# Reading edits to a nanobody against a restriction endonuclease S subunit

Target, from a bacterial restriction endonuclease subunit S: MKFKEYLLKDIATITMGQSPKSQFYNEDGKGIEFLQGVRTFGEDFPYFDTYTTKYNRLAHKNSILFSVRAPVGRVNWATKNIAIGRGVASISVKDMVYDRYVYYFFKKMGSFYDKKGECKIFCVNF

Starting nanobody, the binder: QVQLVESGGGLVQAGDSLRLSCAASGLTFSNSLDGWFRQAPGREREFVASIGGSGGPMYGTDSVKGRFAISRDNAKNTMYLQMNSLKPEDTAVYYCAALQWGPGNRLGLYWGQGTQVTVSS

Predicted starting complex, target first:
Amino acid sequence: MKFKEYLLKDIATITMGQSPKSQFYNEDGKGIEFLQGVRTFGEDFPYFDTYTTKYNRLAHKNSILFSVRAPVGRVNWATKNIAIGRGVASISVKDMVYDRYVYYFFKKMGSFYDKKGECKIFCVNF
Amino acid sequence: QVQLVESGGGLVQAGDSLRLSCAASGLTFSNSLDGWFRQAPGREREFVASIGGSGGPMYGTDSVKGRFAISRDNAKNTMYLQMNSLKPEDTAVYYCAALQWGPGNRLGLYWGQGTQVTVSS
Repeated sequence: MKFKEYLLKDIATITMGQSPKSQFYNEDGKGIEFLQGVRTFGEDFPYFDTYTTKYNRLAHKNSILFSVRAPVGRVNWATKNIAIGRGVASISVKDMVYDRYVYYFFKKMGSFYDKKGECKIFCVNF
Repeated sequence: QVQLVESGGGLVQAGDSLRLSCAASGLTFSNSLDGWFRQAPGREREFVASIGGSGGPMYGTDSVKGRFAISRDNAKNTMYLQMNSLKPEDTAVYYCAALQWGPGNRLGLYWGQGTQVTVSS
């Protein structure tokens, strides 16, 4: 049997979203897909109705999109490179072997505190 | 002390079925995200399946999803991997794993010792 503990920052790159200026937003498909928050999250995969021609922060394809605004802890899988705004962080697992396993873990745990009400992932890792 | 013990591996023919078991002590599977990984000689370990997450079981590839089924018996604290229509490409050491929160807001990952599955053509 082997056991190993990891801080999230040691196994993943965390990118906090930063909204581009509103003058760069559009609904016409110009530029790159843009997520401000959870509004267009699906069960596992987001859909897109907003785009931006310039961006400050990017979630890379195959990273975990994590809501950092209410409701905190919703996750989706980044199906492509996506510009991310203030309500979203990107968690990019460094070792691809574990990226989906970590994603499913956050789906299980991301919306709950432990039985003592202690904030697990939302308070410590961001 | 946490232990994960795999069993049920062996030598089988292509097209056969095999069921792997993973018995846990020192942790409760219902409190973790549980899964199976495999590693063929000379290859990186790969994700096979997980159970315990929202939306039911998850599988690493479409080939595995159509042939393998992960399940869990909470009363026995045992996880299973049913492998159907086995192919030589499924030959690997299969590891059970459990992922949970550790002390100090760490992610704790536990591994079994592995069980060999060999599929001959």

The target site combines a strand, Lys2 to Tyr6, with a helical face bearing Tyr101, Tyr104, Phe105 and Lys108. Numbering runs sequentially along each chain, without an antibody scheme. All structures and binding effects here are computed predictions, not laboratory measurements. Each trial modifies the current lead, initially the starting nanobody.

## Trial 1

Q: What verdict would you give L107Y for binding the target?

A: Unfavourable; predicted binding drops sharply. The binder's Leu107, in CDR3, pairs its backbone with target Tyr6 and rests against target Phe105. With tyrosine, no reliable complex emerges. Its polar hydroxyl may suit this greasy spot poorly.

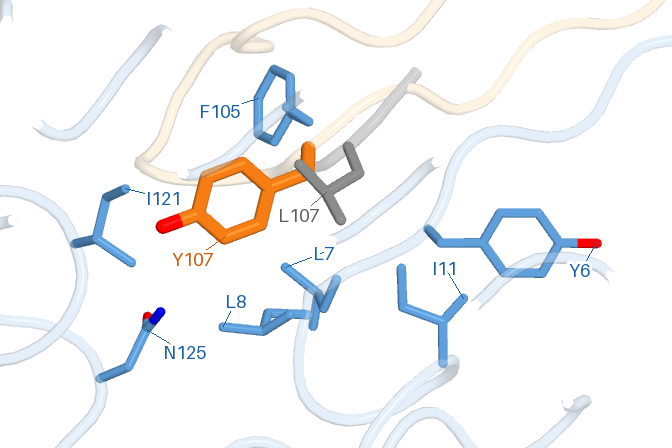
L107Y near target Tyr6 and Phe105, with the old side chain gray, the new one orange and target residues blue. Each close-up shows one of several predicted models, with close polar atoms joined by dashes; the discussion ignores those that don't recur across predictions.

## Trial 2

Q: What's the binding verdict on L107Q?

A: Unfavourable: much weaker predicted binding. The binder loses any dependable placement. Glutamine is close to leucine in size, so its polar amide beside target Phe105 is the likelier problem.

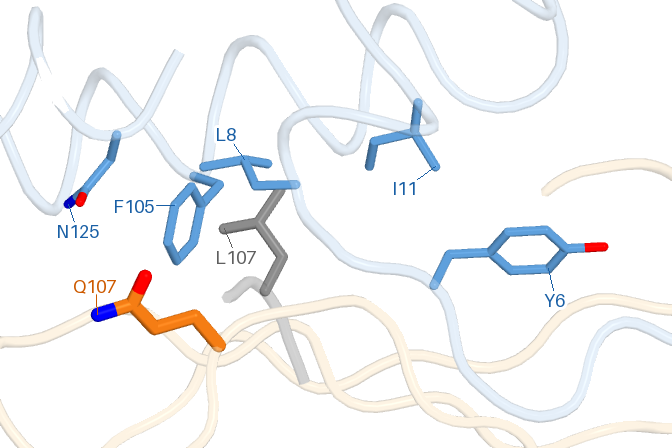
L107Q with target Tyr6, Leu8 and Phe105.

## Trial 3

Q: State whether S32T/N105G is favourable or unfavourable for binding.

A: Favourable, by prediction. In CDR1, Ser32 only grazes target Lys108, whereas Thr32 makes a backbone hydrogen bond with it. In CDR3, Gly105 gives up asparagine's faint contacts with target Leu7, Lys120 and Asn125, while binder Tyr110 gains contact with target Met1. Threonine may steady its loop and glycine may ease a turn, but neither can be credited alone. Both enter the current lead.

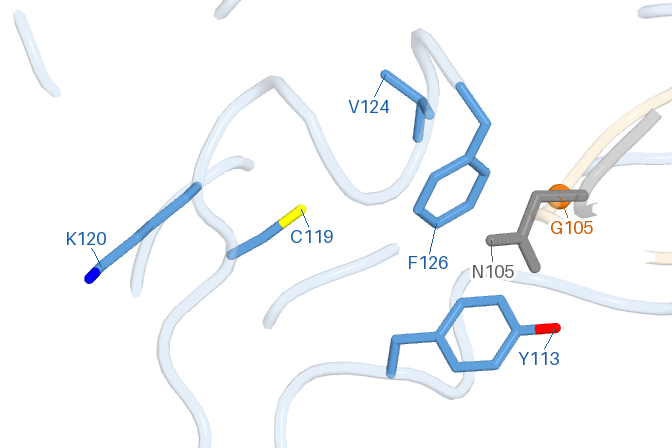
N105G with target Tyr113, Lys120 and Val124.

## Trial 4

Q: What verdict would you give L109I?

A: Unfavourable; modelled binding falls steeply. This CDR3 position keeps its backbone pairing with target Lys4 but loses its packing against target Tyr6. Isoleucine branches closer to the backbone than leucine and probably cannot meet the ring in the same way.

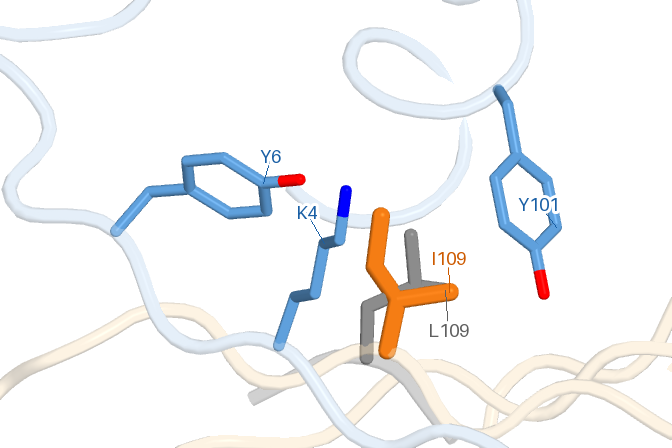
L109I with target Lys4, Tyr6 and Tyr101.

## Trial 5

Q: What's the binding verdict on L99F/L109I?

A: Unfavourable: far weaker predicted binding. In the current lead, CDR3's Leu99 lies against target Tyr101 and Phe105, and Leu109 against target Tyr6. The variant finds no trustworthy pose. Phenylalanine may crowd the helix, but L109I is damaging by itself, so the role of L99F is unresolved.

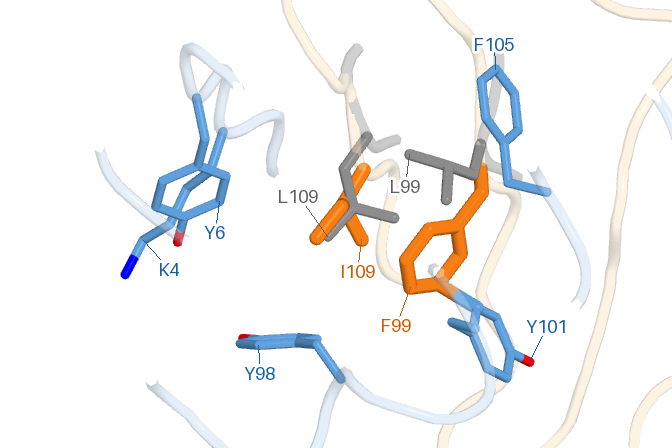
L99F/L109I with target Tyr6, Tyr101 and Phe105.

## Trial 6

Q: State whether G104E is favourable or unfavourable.

A: Neither; the prediction looks neutral. CDR3's Gly104 has no lasting target contact, and glutamate merely brushes target Val124. The charge probably stays in solvent. The current lead keeps glycine.

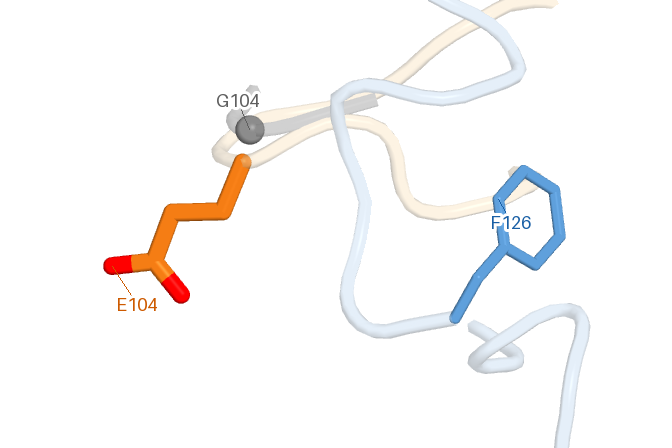
G104E with target Phe126.

## Trial 7

Q: What verdict would you give G105F/L107V?

A: Unfavourable; predicted binding goes far down, and the complex becomes uncertain. Binder Gly105 has no stable contact to lose, though a bulky ring could distort its loop. Valine at 107 may be too short to cover target Phe105 as leucine does. Either edit could be responsible.

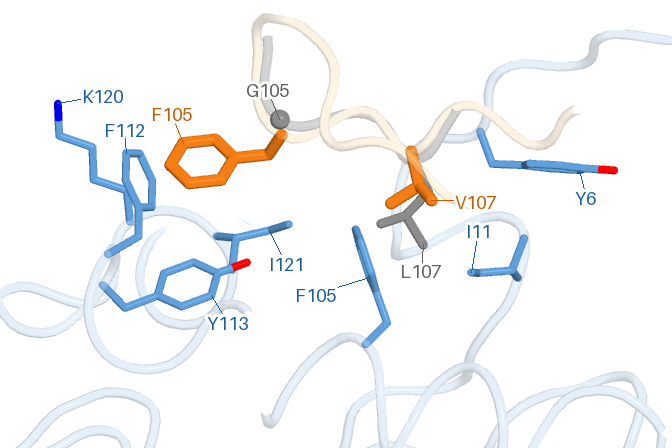
G105F/L107V with target Tyr6, Phe105, Tyr113 and Ile121.

## Trial 8

Q: What's the binding verdict on A98Y?

A: Favourable: stronger predicted binding. At the base of CDR3, alanine and tyrosine alike only skim target Tyr101. Elsewhere, a backbone hydrogen bond with target Lys108 shifts from binder Ser30 to Phe29, and binder Trp111 stops packing against target Lys2. These contacts do not explain the gain; the ring may help support the binder's loops. A98Y joins the current lead.

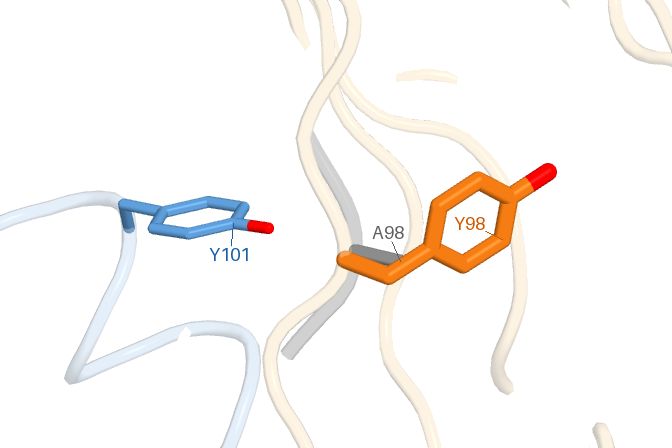
A98Y with target Tyr101.

## Trial 9

Q: State whether S30W/T32R is favourable or unfavourable.

A: Strongly unfavourable in the prediction. Trp30 loses serine's light contact with target Lys108 and Met109. Arg32 loses threonine's hydrogen bond with Lys108 and only grazes Met109. Binder Phe29 also releases Lys108, and CDR3 loses packing on target Met1 and Leu7.

New backbone hydrogen bonds from binder Ser54 and Gly56 to Lys108, and packing of binder Arg45 on target Val97, do not compensate. Added bulk, or positive charge near the lysine, may displace CDR1.

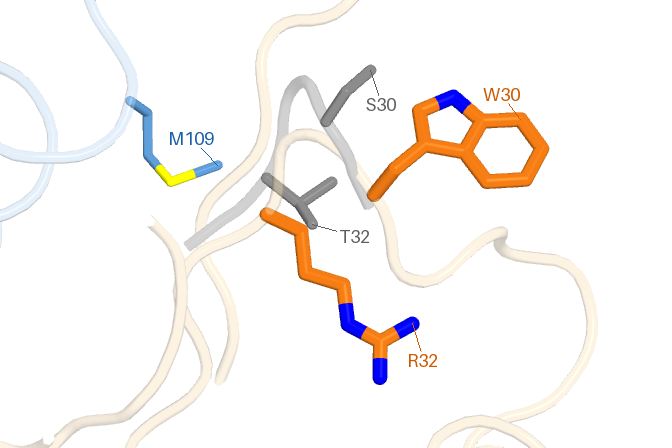
S30W/T32R with target Met109.

## Trial 10

Q: What verdict would you give G53K?

A: Unfavourable; predicted binding goes down. CDR2's Gly53 sits at the fringe of target Lys108, while lysine finds no steady partner. Binder Phe29 and Thr32 lose their bonds with Lys108, and binder Arg106 leaves target Leu7, although Trp111 regains target Lys2. Charge repulsion or lost glycine flexibility could be the cause.

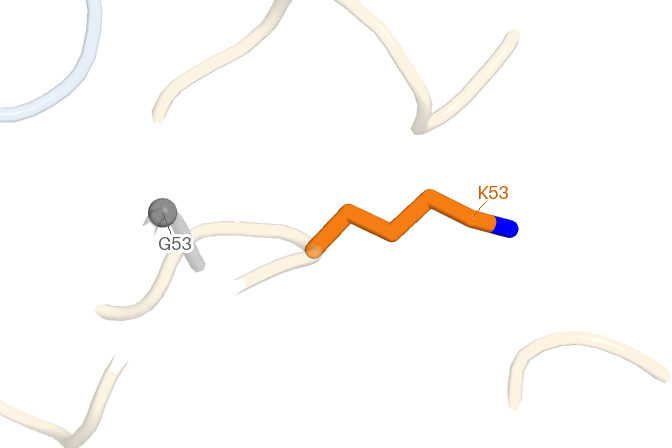
G53K, with the old binder laid onto the new pose and no target residue close enough to draw.

## Trial 11

Q: What's the binding verdict on Y59H/L107F?

A: Indifferent: no real predicted change. CDR2 position 59 trades a faint contact with target Arg100 for one with target Tyr104. Phe107 preserves the backbone pairing with target Tyr6 and packing on Phe105, and also reaches target Leu8 and Phe106.

At least alongside His59, a ring fits here, which suggests that tyrosine's hydroxyl is the trouble in trial 1. The extra packing brings no net gain, and neither edit is kept.

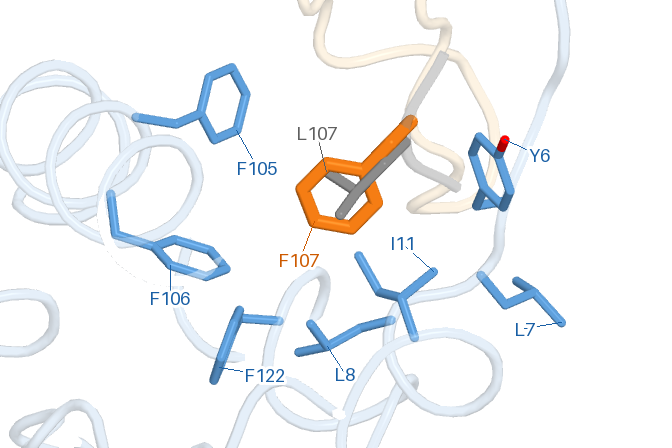
L107F with target Tyr6, Leu8, Phe105 and Phe106.

## Trial 12

Q: State whether G104K is favourable or unfavourable.

A: Neither; modelled binding is about level. Lysine, like glycine in the current lead, makes only glancing contact with target Val124. Since either charge is tolerated, binder position 104 is probably exposed. Glycine stays.

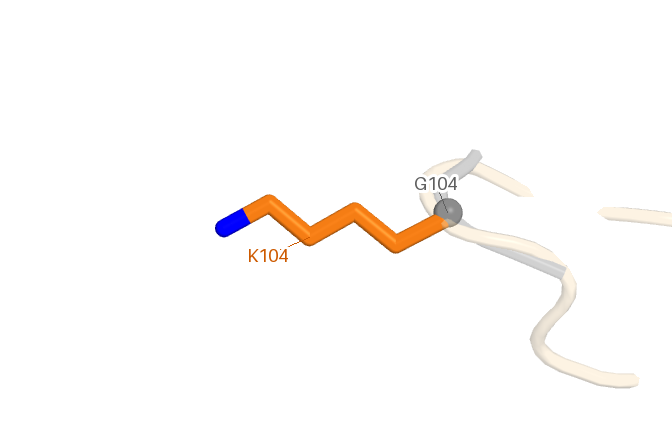
G104K, with no target residue close enough to draw.

## Trial 13

Q: What verdict would you give G108V?

A: Favourable; predicted binding goes up. CDR3's Gly108 just skims target Phe3, Lys4 and Glu5, whereas valine packs against Phe3 and Glu5. Valine favours strand geometry, so it may also stiffen the segment paired with the target's strand. Binder Leu99 loses a backbone hydrogen bond with target Tyr101, yet the variant becomes the current lead.

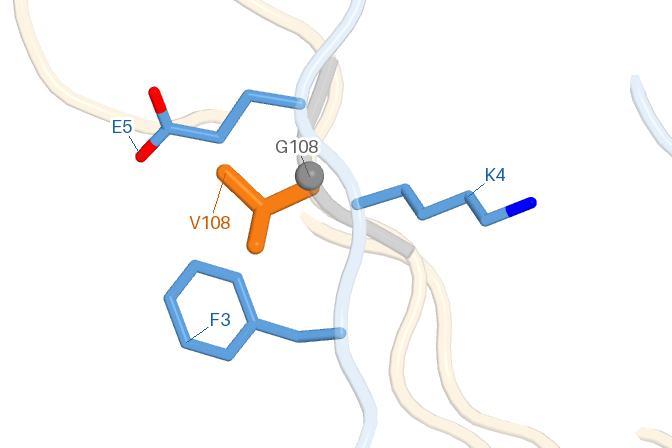
G108V with target Phe3, Lys4 and Glu5.

## Trial 14

Q: What's the binding verdict on D34S/L99W?

A: Unfavourable: much weaker predicted binding, with no convincing pose. In the current lead, CDR1's Asp34 lightly touches target Tyr101, and Leu99 nestles against target Tyr101 and Phe105. Tryptophan may be too large there, echoing trial 5, but neither trial isolates position 99.

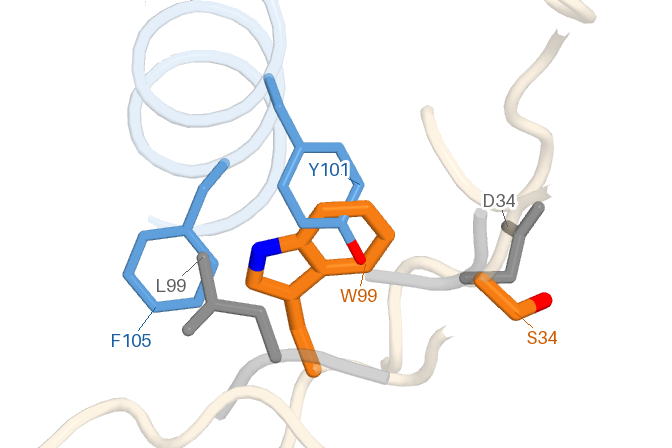
D34S/L99W laid onto the earlier design's pose, with target Tyr101 and Phe105.

## Trial 15

Q: State whether L107R is favourable or unfavourable.

A: Strongly unfavourable, by prediction. No credible complex remains once arginine replaces the leucine that joins target Tyr6 and Phe105. Burying a charge there is probably costly, consistent with the results for glutamine and tyrosine.

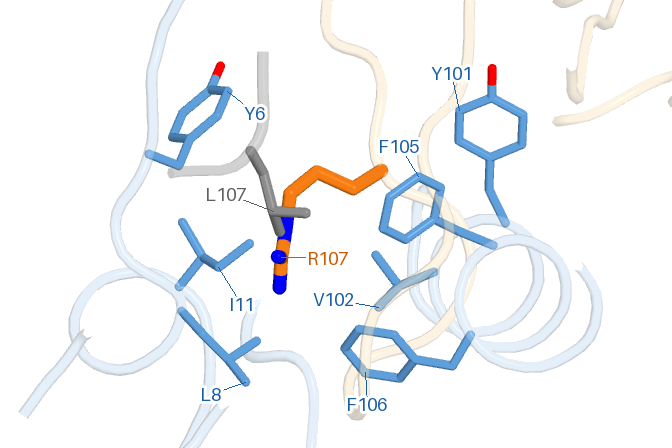
L107R laid onto the earlier design's pose, with target Tyr6, Leu8, Ile11 and Phe105.

## Trial 16

Q: What verdict would you give F29Q/Y98M?

A: Unfavourable; predicted binding goes down. Gln29 loses phenylalanine's backbone hydrogen bond with target Lys108, while Met98, like tyrosine, only skims target Tyr101. Binder Ser50 and Leu99 regain interactions with Tyr101, and binder Gly52 with Lys108, without making up the loss. Removing the aromatic rings may loosen the loops, though their separate effects are unknown. The current lead stands.

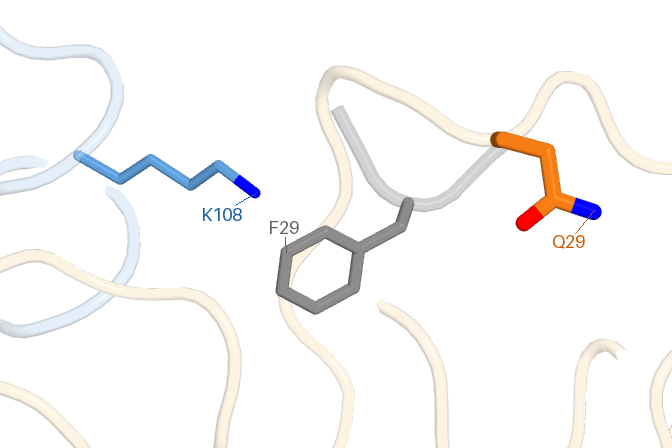
F29Q with target Lys108.

## What the target wants

The best design carries S32T/A98Y/N105G/G108V. It has a confidently modelled interface and is predicted to bind far better than the start.

Final sequence: QVQLVESGGGLVQAGDSLRLSCAASGLTFSNTLDGWFRQAPGREREFVASIGGSGGPMYGTDSVKGRFAISRDNAKNTMYLQMNSLKPEDTAVYYCAYLQWGPGGRLVLYWGQGTQVTVSS

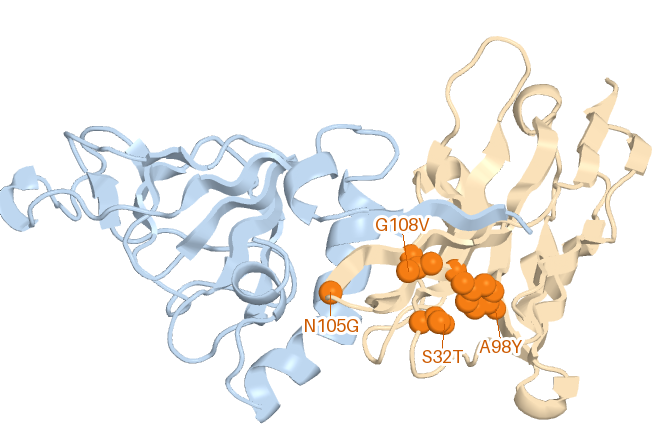
The whole final complex, with the target pale blue, the binder pale orange and side chains that differ from the start as orange spheres.

The predictions favour a binder that pairs with the target's strand while covering its aromatic helix. Binder Leu107, Leu109 and Trp111 pair their backbones with target Tyr6, Lys4 and Lys2, flanked by packing from binder Arg106, Val108 and Tyr110. Position 107 prefers a sizeable nonpolar side chain, leucine or possibly phenylalanine. Position 108 prefers valine to glycine, and 109 leucine to isoleucine.

On the helix, the binder's hydrophobic Leu33, Phe37, Phe47, Met58, Leu99 and Trp101 together cover target Tyr101, Tyr104 and Phe105, though most are untested by edits. Binder Phe29 and Thr32 make backbone hydrogen bonds with target Lys108. Within the binder, Tyr98 is favoured despite little direct contact, Gly105 is favoured together with Thr32, and position 104 tolerates either charge.

The predictions argue against polar or charged groups at binder position 107, isoleucine at 109 and lysine at 53. Less certainly, because these edits come in pairs, they discourage aromatic rings at 99 and bulky replacements at 30 and 32.